A glutamate juts from the end of a helical stretch on this Dabb family protein from a Clostridiaceae bacterium, just before the chain loops into a strand. Helix, loop and strand together formed the site for a nanobody design. Every structure and outcome here was computed, with a prediction rather than an experiment deciding each result.

Target sequence: MLKHIVLWTLKKSFSHEEKEQAMTKMIQKLGALPELIPFIREFDVVQNVNHDGRNMEIALISAFDSLEDLDRYAVHPDHKKVAEFISTVVETRAAIDYETN

Starting nanobody: QVQLQESGGGLVQPGGSLRLSCAASGFILYIIYMGWFRQAPGKEREFVAASLIGVDYPNYADSVKGRFTISTDNAKNTVYLQMNSLNSGDTAVYYCAARVNFNVRGLTPSTFDYWGQGTQVTVSS

Predicted complex (target, then binder):
Amino acid sequence: MLKHIVLWTLKKSFSHEEKEQAMTKMIQKLGALPELIPFIREFDVVQNVNHDGRNMEIALISAFDSLEDLDRYAVHPDHKKVAEFISTVVETRAAIDYETN
Amino acid sequence: QVQLQESGGGLVQPGGSLRLSCAASGFILYIIYMGWFRQAPGKEREFVAASLIGVDYPNYADSVKGRFTISTDNAKNTVYLQMNSLNSGDTAVYYCAARVNFNVRGLTPSTFDYWGQGTQVTVSS
């Protein structure tokens, strides 16, 4: 099992309302992917709730059978459309990919 | 919590049209599917139409394809069902439904998490 975890912050230039709108669109666009990409094993998109100022703002927690399937996901047309939208609203991105037994 | 409010049901003649609306409120950022199911007396609740909210991708039951159109107004968190060429087989209570669970697939009542109260659609001569 390969775990793929991504953390984002939204653009610093966004107002509070702009961040809320971008967050909603991002979560809903990512959330469509499990229906469109059947080899995704686990998929959760969550909003950070601790506003102490050091946390990232949104996370994807996902699982695939292999690095090969993660690569298939990365190049999937529906994922590419969502990634294109994400690039318009994101300030920073961090990711980790790791195996579980 | 998500709350769903339907409107637009009523009585219509065969061949007529109705437009249903469903507005979502509450924790709406996790809504990934919204759509409609219906239940005629003595029958199980059946899928009608649904849209993947983030990508505006519609799905229809075979029995309504070409007659019904689902659309969304994401700014208002609302989905619409335009029902044309109505016949007596379309008489039912129509329920708005929403999915917030990312890890289920399929378009059955069990894959939807929140439900409206229902609106009656009656097609009679």

Numbering runs sequentially along each chain, not by an antibody scheme. At the start, the binder's CDR1 and CDR2 lay mostly along the helical stretch, while CDR3 reached the loop and strand and made a salt bridge to that glutamate, Glu35. Each round made swaps in the best binder so far, called the template.

Round 1 tried Leu52Ser in CDR2, where the leucine rested against target Ala32, Glu35 and Leu36. With this swap, the binder was predicted to bind worse, and the template stayed. Serine reached only Ala32. Binder Ile53 and Tyr57 picked up contacts, but apparently too little to offset the lost nonpolar cover and some shifts in CDR1.

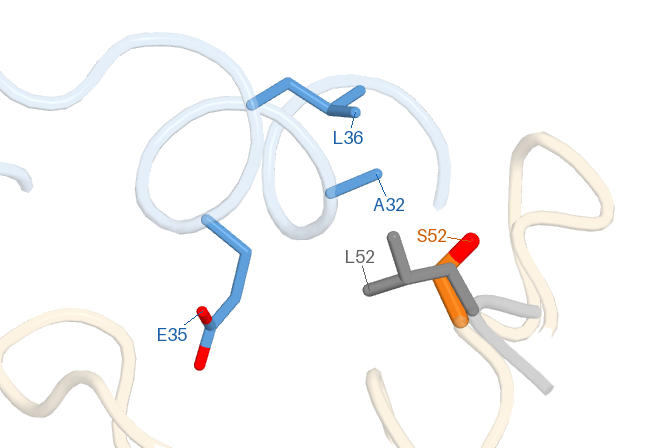
Leu52Ser beside target Ala32, Glu35 and Leu36, with the old side chain gray, the new one orange and target residues blue. These views use one predicted model apiece and draw its polar contacts as dashes; the discussion ignores those that don't recur across predictions.

Round 2 paired Asn103Leu and Arg105Trp in CDR3. The asparagine hydrogen-bonded to target Asp44 and the Phe43 backbone, and the arginine to the backbone of target Pro34, Pro38 and Ile40. The variant's predicted affinity fell sharply, and it could not be placed reliably. Leucine's side chain cannot hydrogen-bond and tryptophan lacks arginine's spread of donors, so either swap could have been responsible.

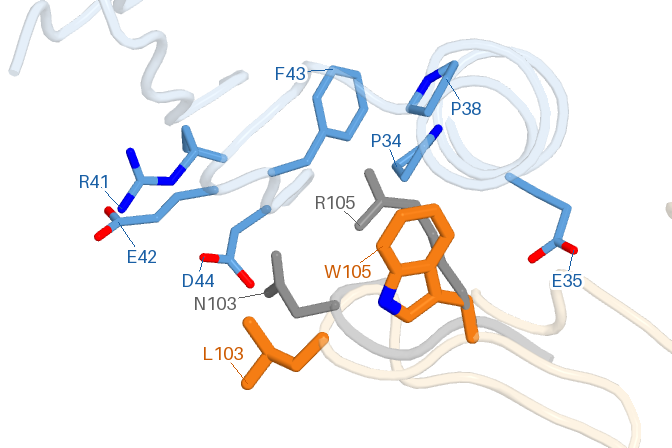
Arg105Trp and Asn103Leu laid onto the template's pose, near target Pro34, Pro38, Phe43 and Asp44.

Round 3 combined Tyr30Ser with Asn103Ser. The CDR1 tyrosine touched target Ile27 and bonded to the Gln47 backbone, while the asparagine held the same strand further along. In summary, this was a large predicted setback, with no dependable bound structure. Serine may have been too short at either position.

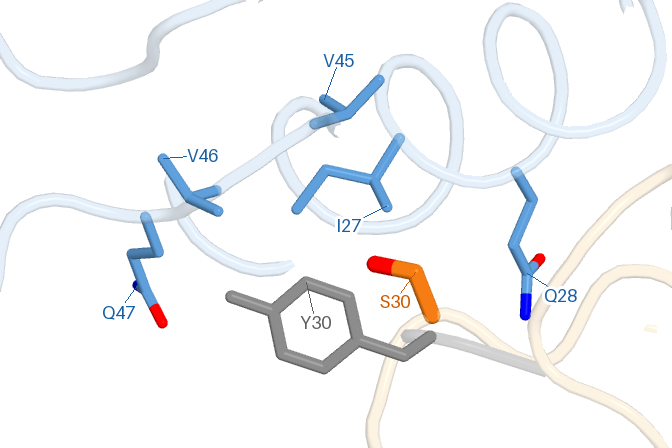
Tyr30Ser overlaid on the template's pose, with target Ile27, Val45 and Gln47.

Round 4 made Ile31Ser and Phe102Tyr. The isoleucine's backbone bonded to target Gln28, and the phenylalanine sat between target Gly31 on the helix and Phe43, Asp44 and Val45 on the strand. With both swaps, the binder was expected to bind far worse, and its position became uncertain. Burying a tyrosine hydroxyl could have been costly, though neither swap was tested alone.

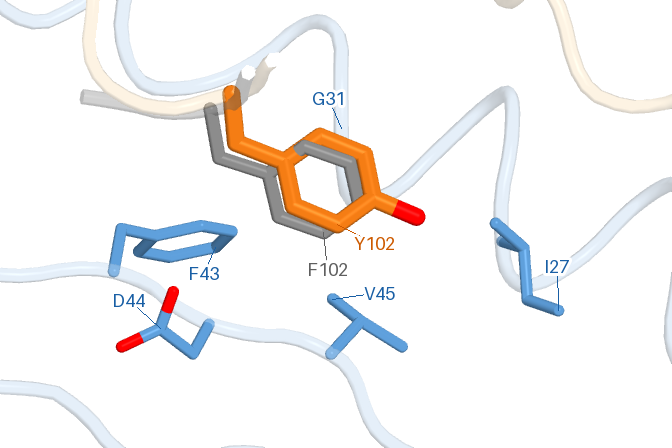
Phe102Tyr among target Gly31, Phe43, Asp44 and Val45.

Round 5 brought together Gly54Ala, Asn103Ser and Arg105Ile. The glycine's backbone bonded to target Lys29, while the other two held the strand and loop. Modelled affinity decreased steeply, leaving no trustworthy pose. A plausible cause was the loss of CDR3 hydrogen bonds, which an isoleucine side chain cannot supply.

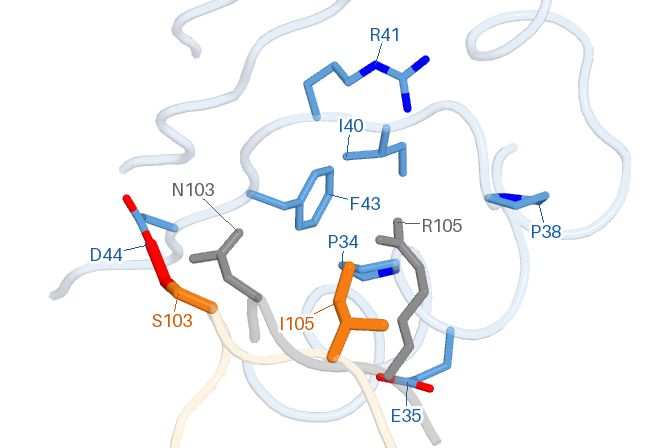
Arg105Ile and Asn103Ser near target Pro34, Pro38, Ile40, Phe43 and Asp44.

Round 6 changed CDR1 with Leu29Gln and Ile32Ser. The leucine lay against target Thr24 and Ile27, and the isoleucine covered target Gly31. The computed verdict was a major setback, without a settled complex. Glycine leaves a shallow hollow on a helix, and serine probably filled it poorly, although the glutamine may have contributed.

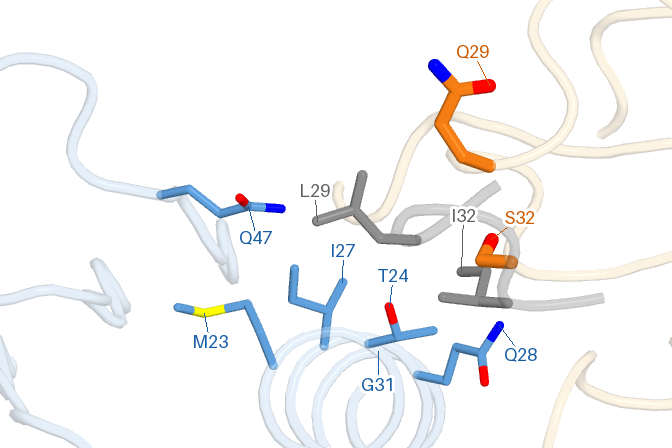
Leu29Gln and Ile32Ser facing target Thr24, Ile27 and Gly31.

Round 7 replaced the same helix-facing pair through Leu29Glu and Ile32Val. With these swaps, the binder was predicted to bind far worse. No reliable pose emerged to show whether the new charge or the shorter side chain mattered more, and the starting design remained the template.

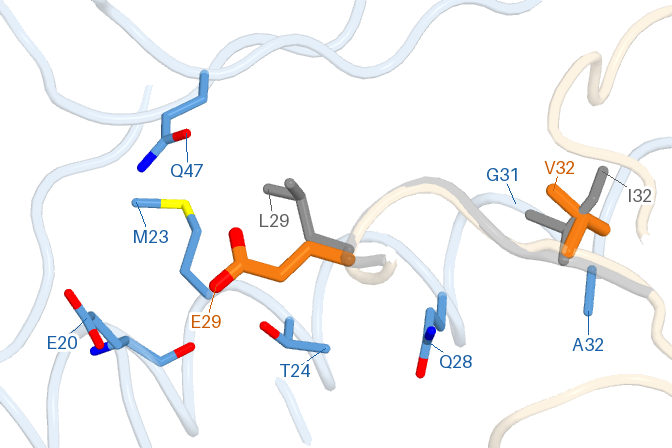
Leu29Glu and Ile32Val laid onto the template's pose, near target Met23, Thr24 and Gly31.

Round 8 combined Leu52Ser, Phe102Met and Leu107Thr. Binder Leu52 covered the end of the helical stretch, Phe102 sat between helix and strand, and Leu107 had no lasting target contact. Predicted affinity increased, and all three swaps entered the template.

Methionine kept the phenylalanine's partners, perhaps fitting them more easily with its flexible chain. Ser52 touched only target Ala32, while binder Ile53 gained target Gln28 and binder Tyr57 gained Glu35 and Leu36. Since Leu52Ser alone had hurt, the benefit probably depended on one or both of its companions.

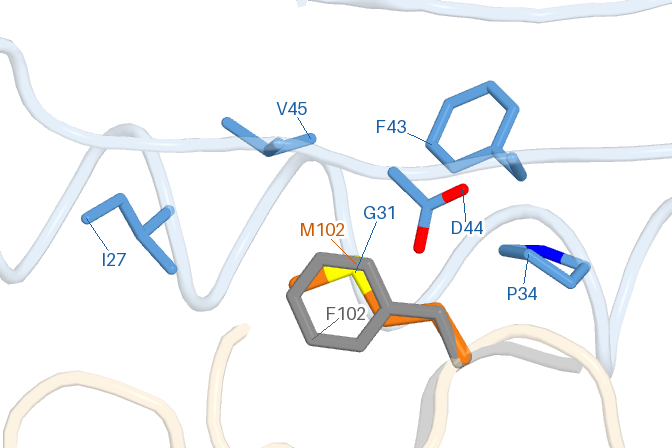
Phe102Met with target Gly31, Phe43, Asp44 and Val45.

Round 9 tried Ile31Asn and Tyr33Arg, at residues that had respectively made a backbone bond to target Gln28 and leaned on target Glu35. The result was a large predicted setback, with no clear placement. Arginine near a glutamate looks attractive, but binder Arg99 already paired with Glu35, and another positive charge may have crowded it. The asparagine could also have been responsible.

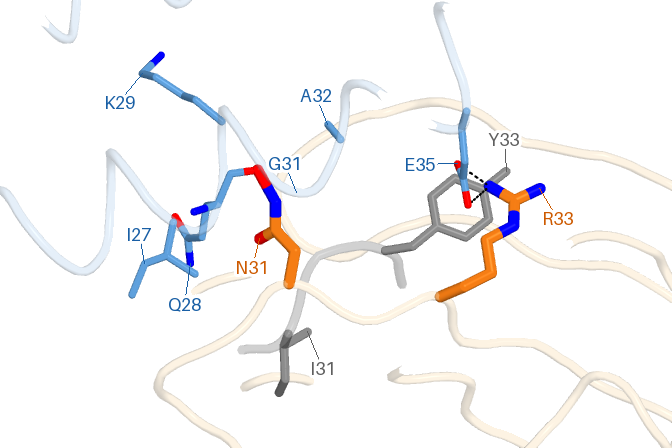
Ile31Asn and Tyr33Arg beside target Gln28, Ala32 and Glu35.

Round 10 made Leu29Ser and Tyr33Phe. In this template the leucine touched target Met23, Thr24, Ile27 and Gln47, and the tyrosine touched Glu35. With these swaps, the binder was expected to bind better, and both were carried forward.

Ser29 contacted target Thr24 and hydrogen-bonded to it. Phe33 had no consistent partner, and binder Tyr30 lost its contact with target Val46. The new bond may have outweighed the lost packing, but the contacts did not establish which swap helped.

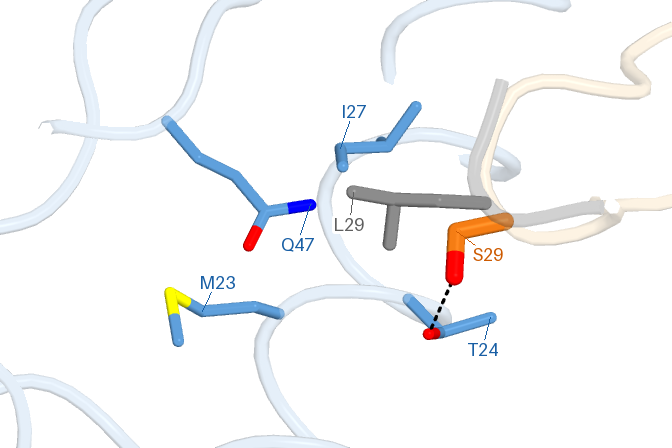
Leu29Ser near target Met23, Thr24, Ile27 and Gln47.

Round 11 tested Pro58Thr alone, at a CDR2 residue with no regular contact with the target. The variant's computed affinity increased greatly, and it became the template. Threonine also stayed off the target, but binder Phe33 now touched target Ala32 and binder Val55 reached target Lys29. Proline restricts the backbone, so removing it may have let nearby residues settle against the helix.

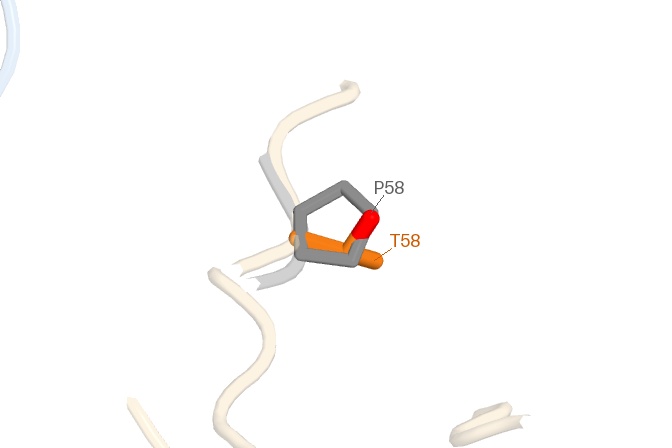
Pro58Thr, with no target residue close enough to be drawn.

Round 12 combined Tyr30Asn, Gly54Ser and Tyr57Phe. Binder Tyr30 rested on target Ile27, the glycine's backbone bonded to Lys29, and binder Tyr57 covered Glu35 and Leu36. Overall, this was a large modelled setback.

Phe57 kept its partners, and Ser54 added packing and a hydrogen bond to target Gln28. However, Asn30 only grazed target Ile27, and binder Ser29 and Ile31 lost their hydrogen bonds to the helix. A loosened CDR1 probably cost more than CDR2 gained.

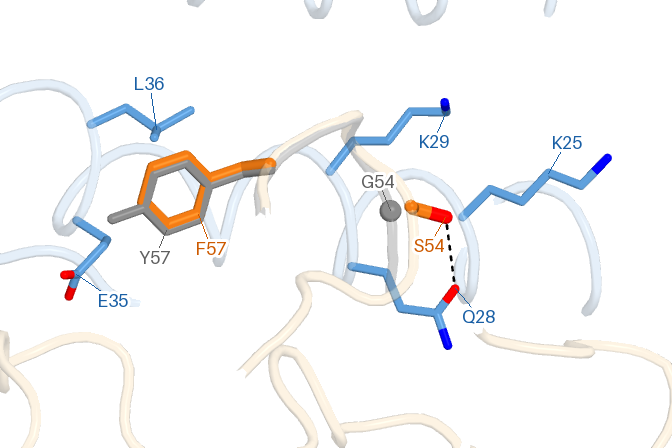
Gly54Ser and Tyr57Phe along target Gln28, Lys29, Glu35 and Leu36.

Round 13 made Ile28Pro, Tyr30Phe and Gly106Ser. The isoleucine and glycine used their backbones to bond to target Gln28 and Glu35 respectively, while the tyrosine touched Ile27. With all three, the binder was predicted to bind far worse and had no convincing pose. Adding proline or removing glycine narrows the shapes a backbone can adopt, which may have disrupted those bonds.

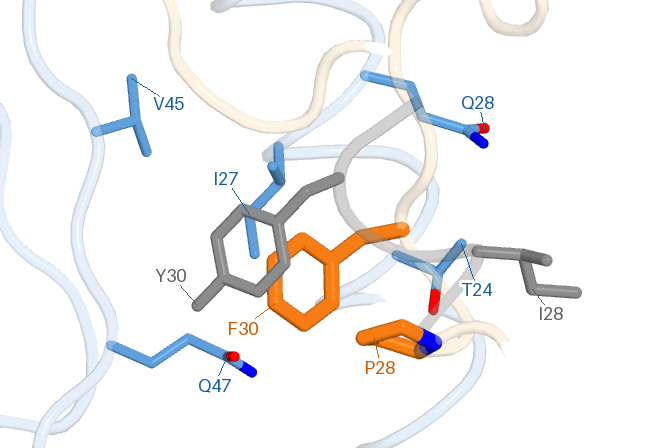
Tyr30Phe and Ile28Pro near target Thr24, Ile27, Gln28 and Gln47.

Round 14 paired Gly54Ala, at the backbone link to target Lys29, with Asn103Ser, at the links to target Phe43 and Asp44. Predicted affinity decreased. Alanine kept the backbone bond and nestled against target Gln28 and Lys29, but serine merely brushed Phe43. Losing the strand hydrogen bonds was the likeliest cost. Binder Ser29 also lost its bond to target Thr24, while binder Ile32 and Tyr57 gained interactions.

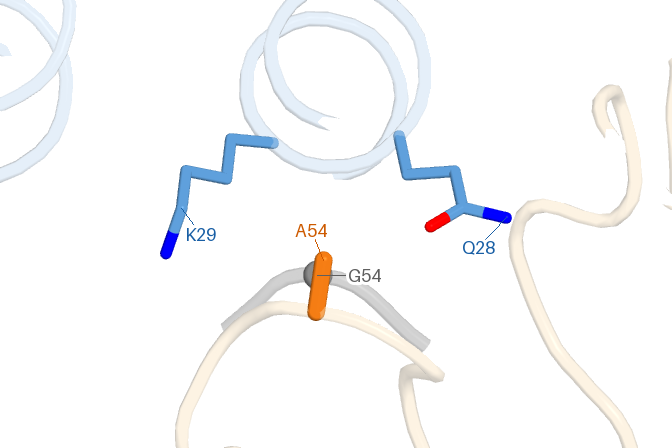
Gly54Ala beside target Gln28 and Lys29.

Round 15 tried Ser29Asn, Ile53Val and Tyr57Trp. The serine bonded to target Thr24, the isoleucine touched Gln28, and the tyrosine covered Glu35 and Leu36. The prediction amounted to a neutral change, so the template stayed. Each replacement kept its packing partners, although the bond to Thr24 disappeared. These positions seemed to accept similar chemistry in different sizes.

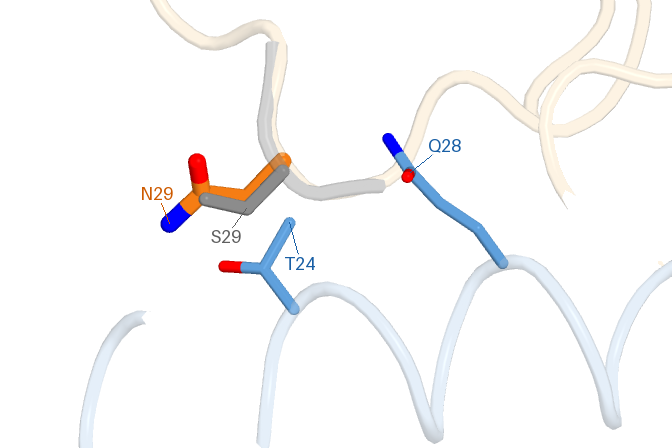
Ser29Asn next to target Thr24 and Gln28.

Round 16 combined Ser29Phe and Arg99His, replacing the hydrogen-bond partner of target Thr24 and the salt-bridge partner of target Glu35. With these swaps, the binder was expected to bind far worse. Phe29 still touched Thr24, but His99 made no stable contact, and binder Arg105 lost its hold on target Glu35 and Ile37. Histidine is shorter than arginine and mostly uncharged, so the missing salt bridge was a likely cause, though it was not isolated.

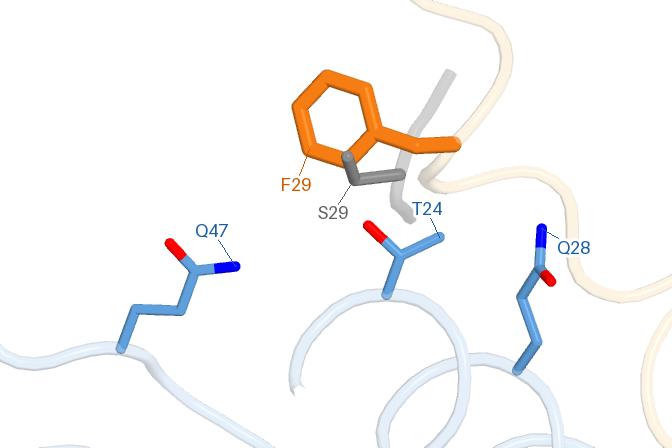
Ser29Phe near target Thr24, Gln28 and Gln47.

The best design was therefore the template from round 11, carrying Leu29Ser, Tyr33Phe, Leu52Ser, Pro58Thr, Phe102Met and Leu107Thr. It was predicted to bind far better than the start, with a confidently modelled interface.

Final sequence: QVQLQESGGGLVQPGGSLRLSCAASGFISYIIFMGWFRQAPGKEREFVAASSIGVDYTNYADSVKGRFTISTDNAKNTVYLQMNSLNSGDTAVYYCAARVNMNVRGTTPSTFDYWGQGTQVTVSS

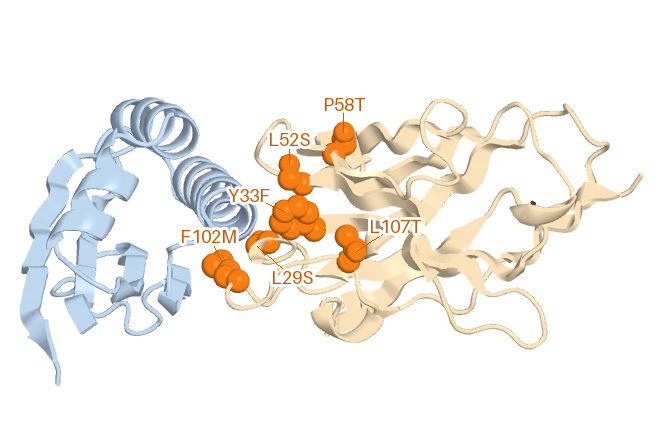
The whole final complex, with the target pale blue, the binder pale orange and side chains that differ from the start as orange spheres.

Against this target, the predictions favored a CDR3 with polar side chains long enough to reach their partners: Arg99 for target Glu35, Asn103 for the strand at Phe43 and Asp44, and Arg105 for the backbone around Pro34 to Ile40. They also favored a nonpolar residue at binder position 102, between helix and strand, where the best design had methionine.

Along the helix, the preferred binder placed Tyr30 on target Ile27, Ile32 over target Gly31, and an aromatic ring at position 57 over target Glu35 and Leu36, with nonpolar support from its own Phe33, Ile53 and Val55. A small polar residue suited binder position 29, and threonine was preferred to proline at 58, outside the contact surface. Binder positions 28, 31, 54 and 106 bonded through their backbones, and every variant that changed one fared worse, always alongside other swaps. With the same caveat, the predictions argued against shortening the polar CDR3 side chains or making them hydrophobic, and against shrinking binder positions 30 and 32.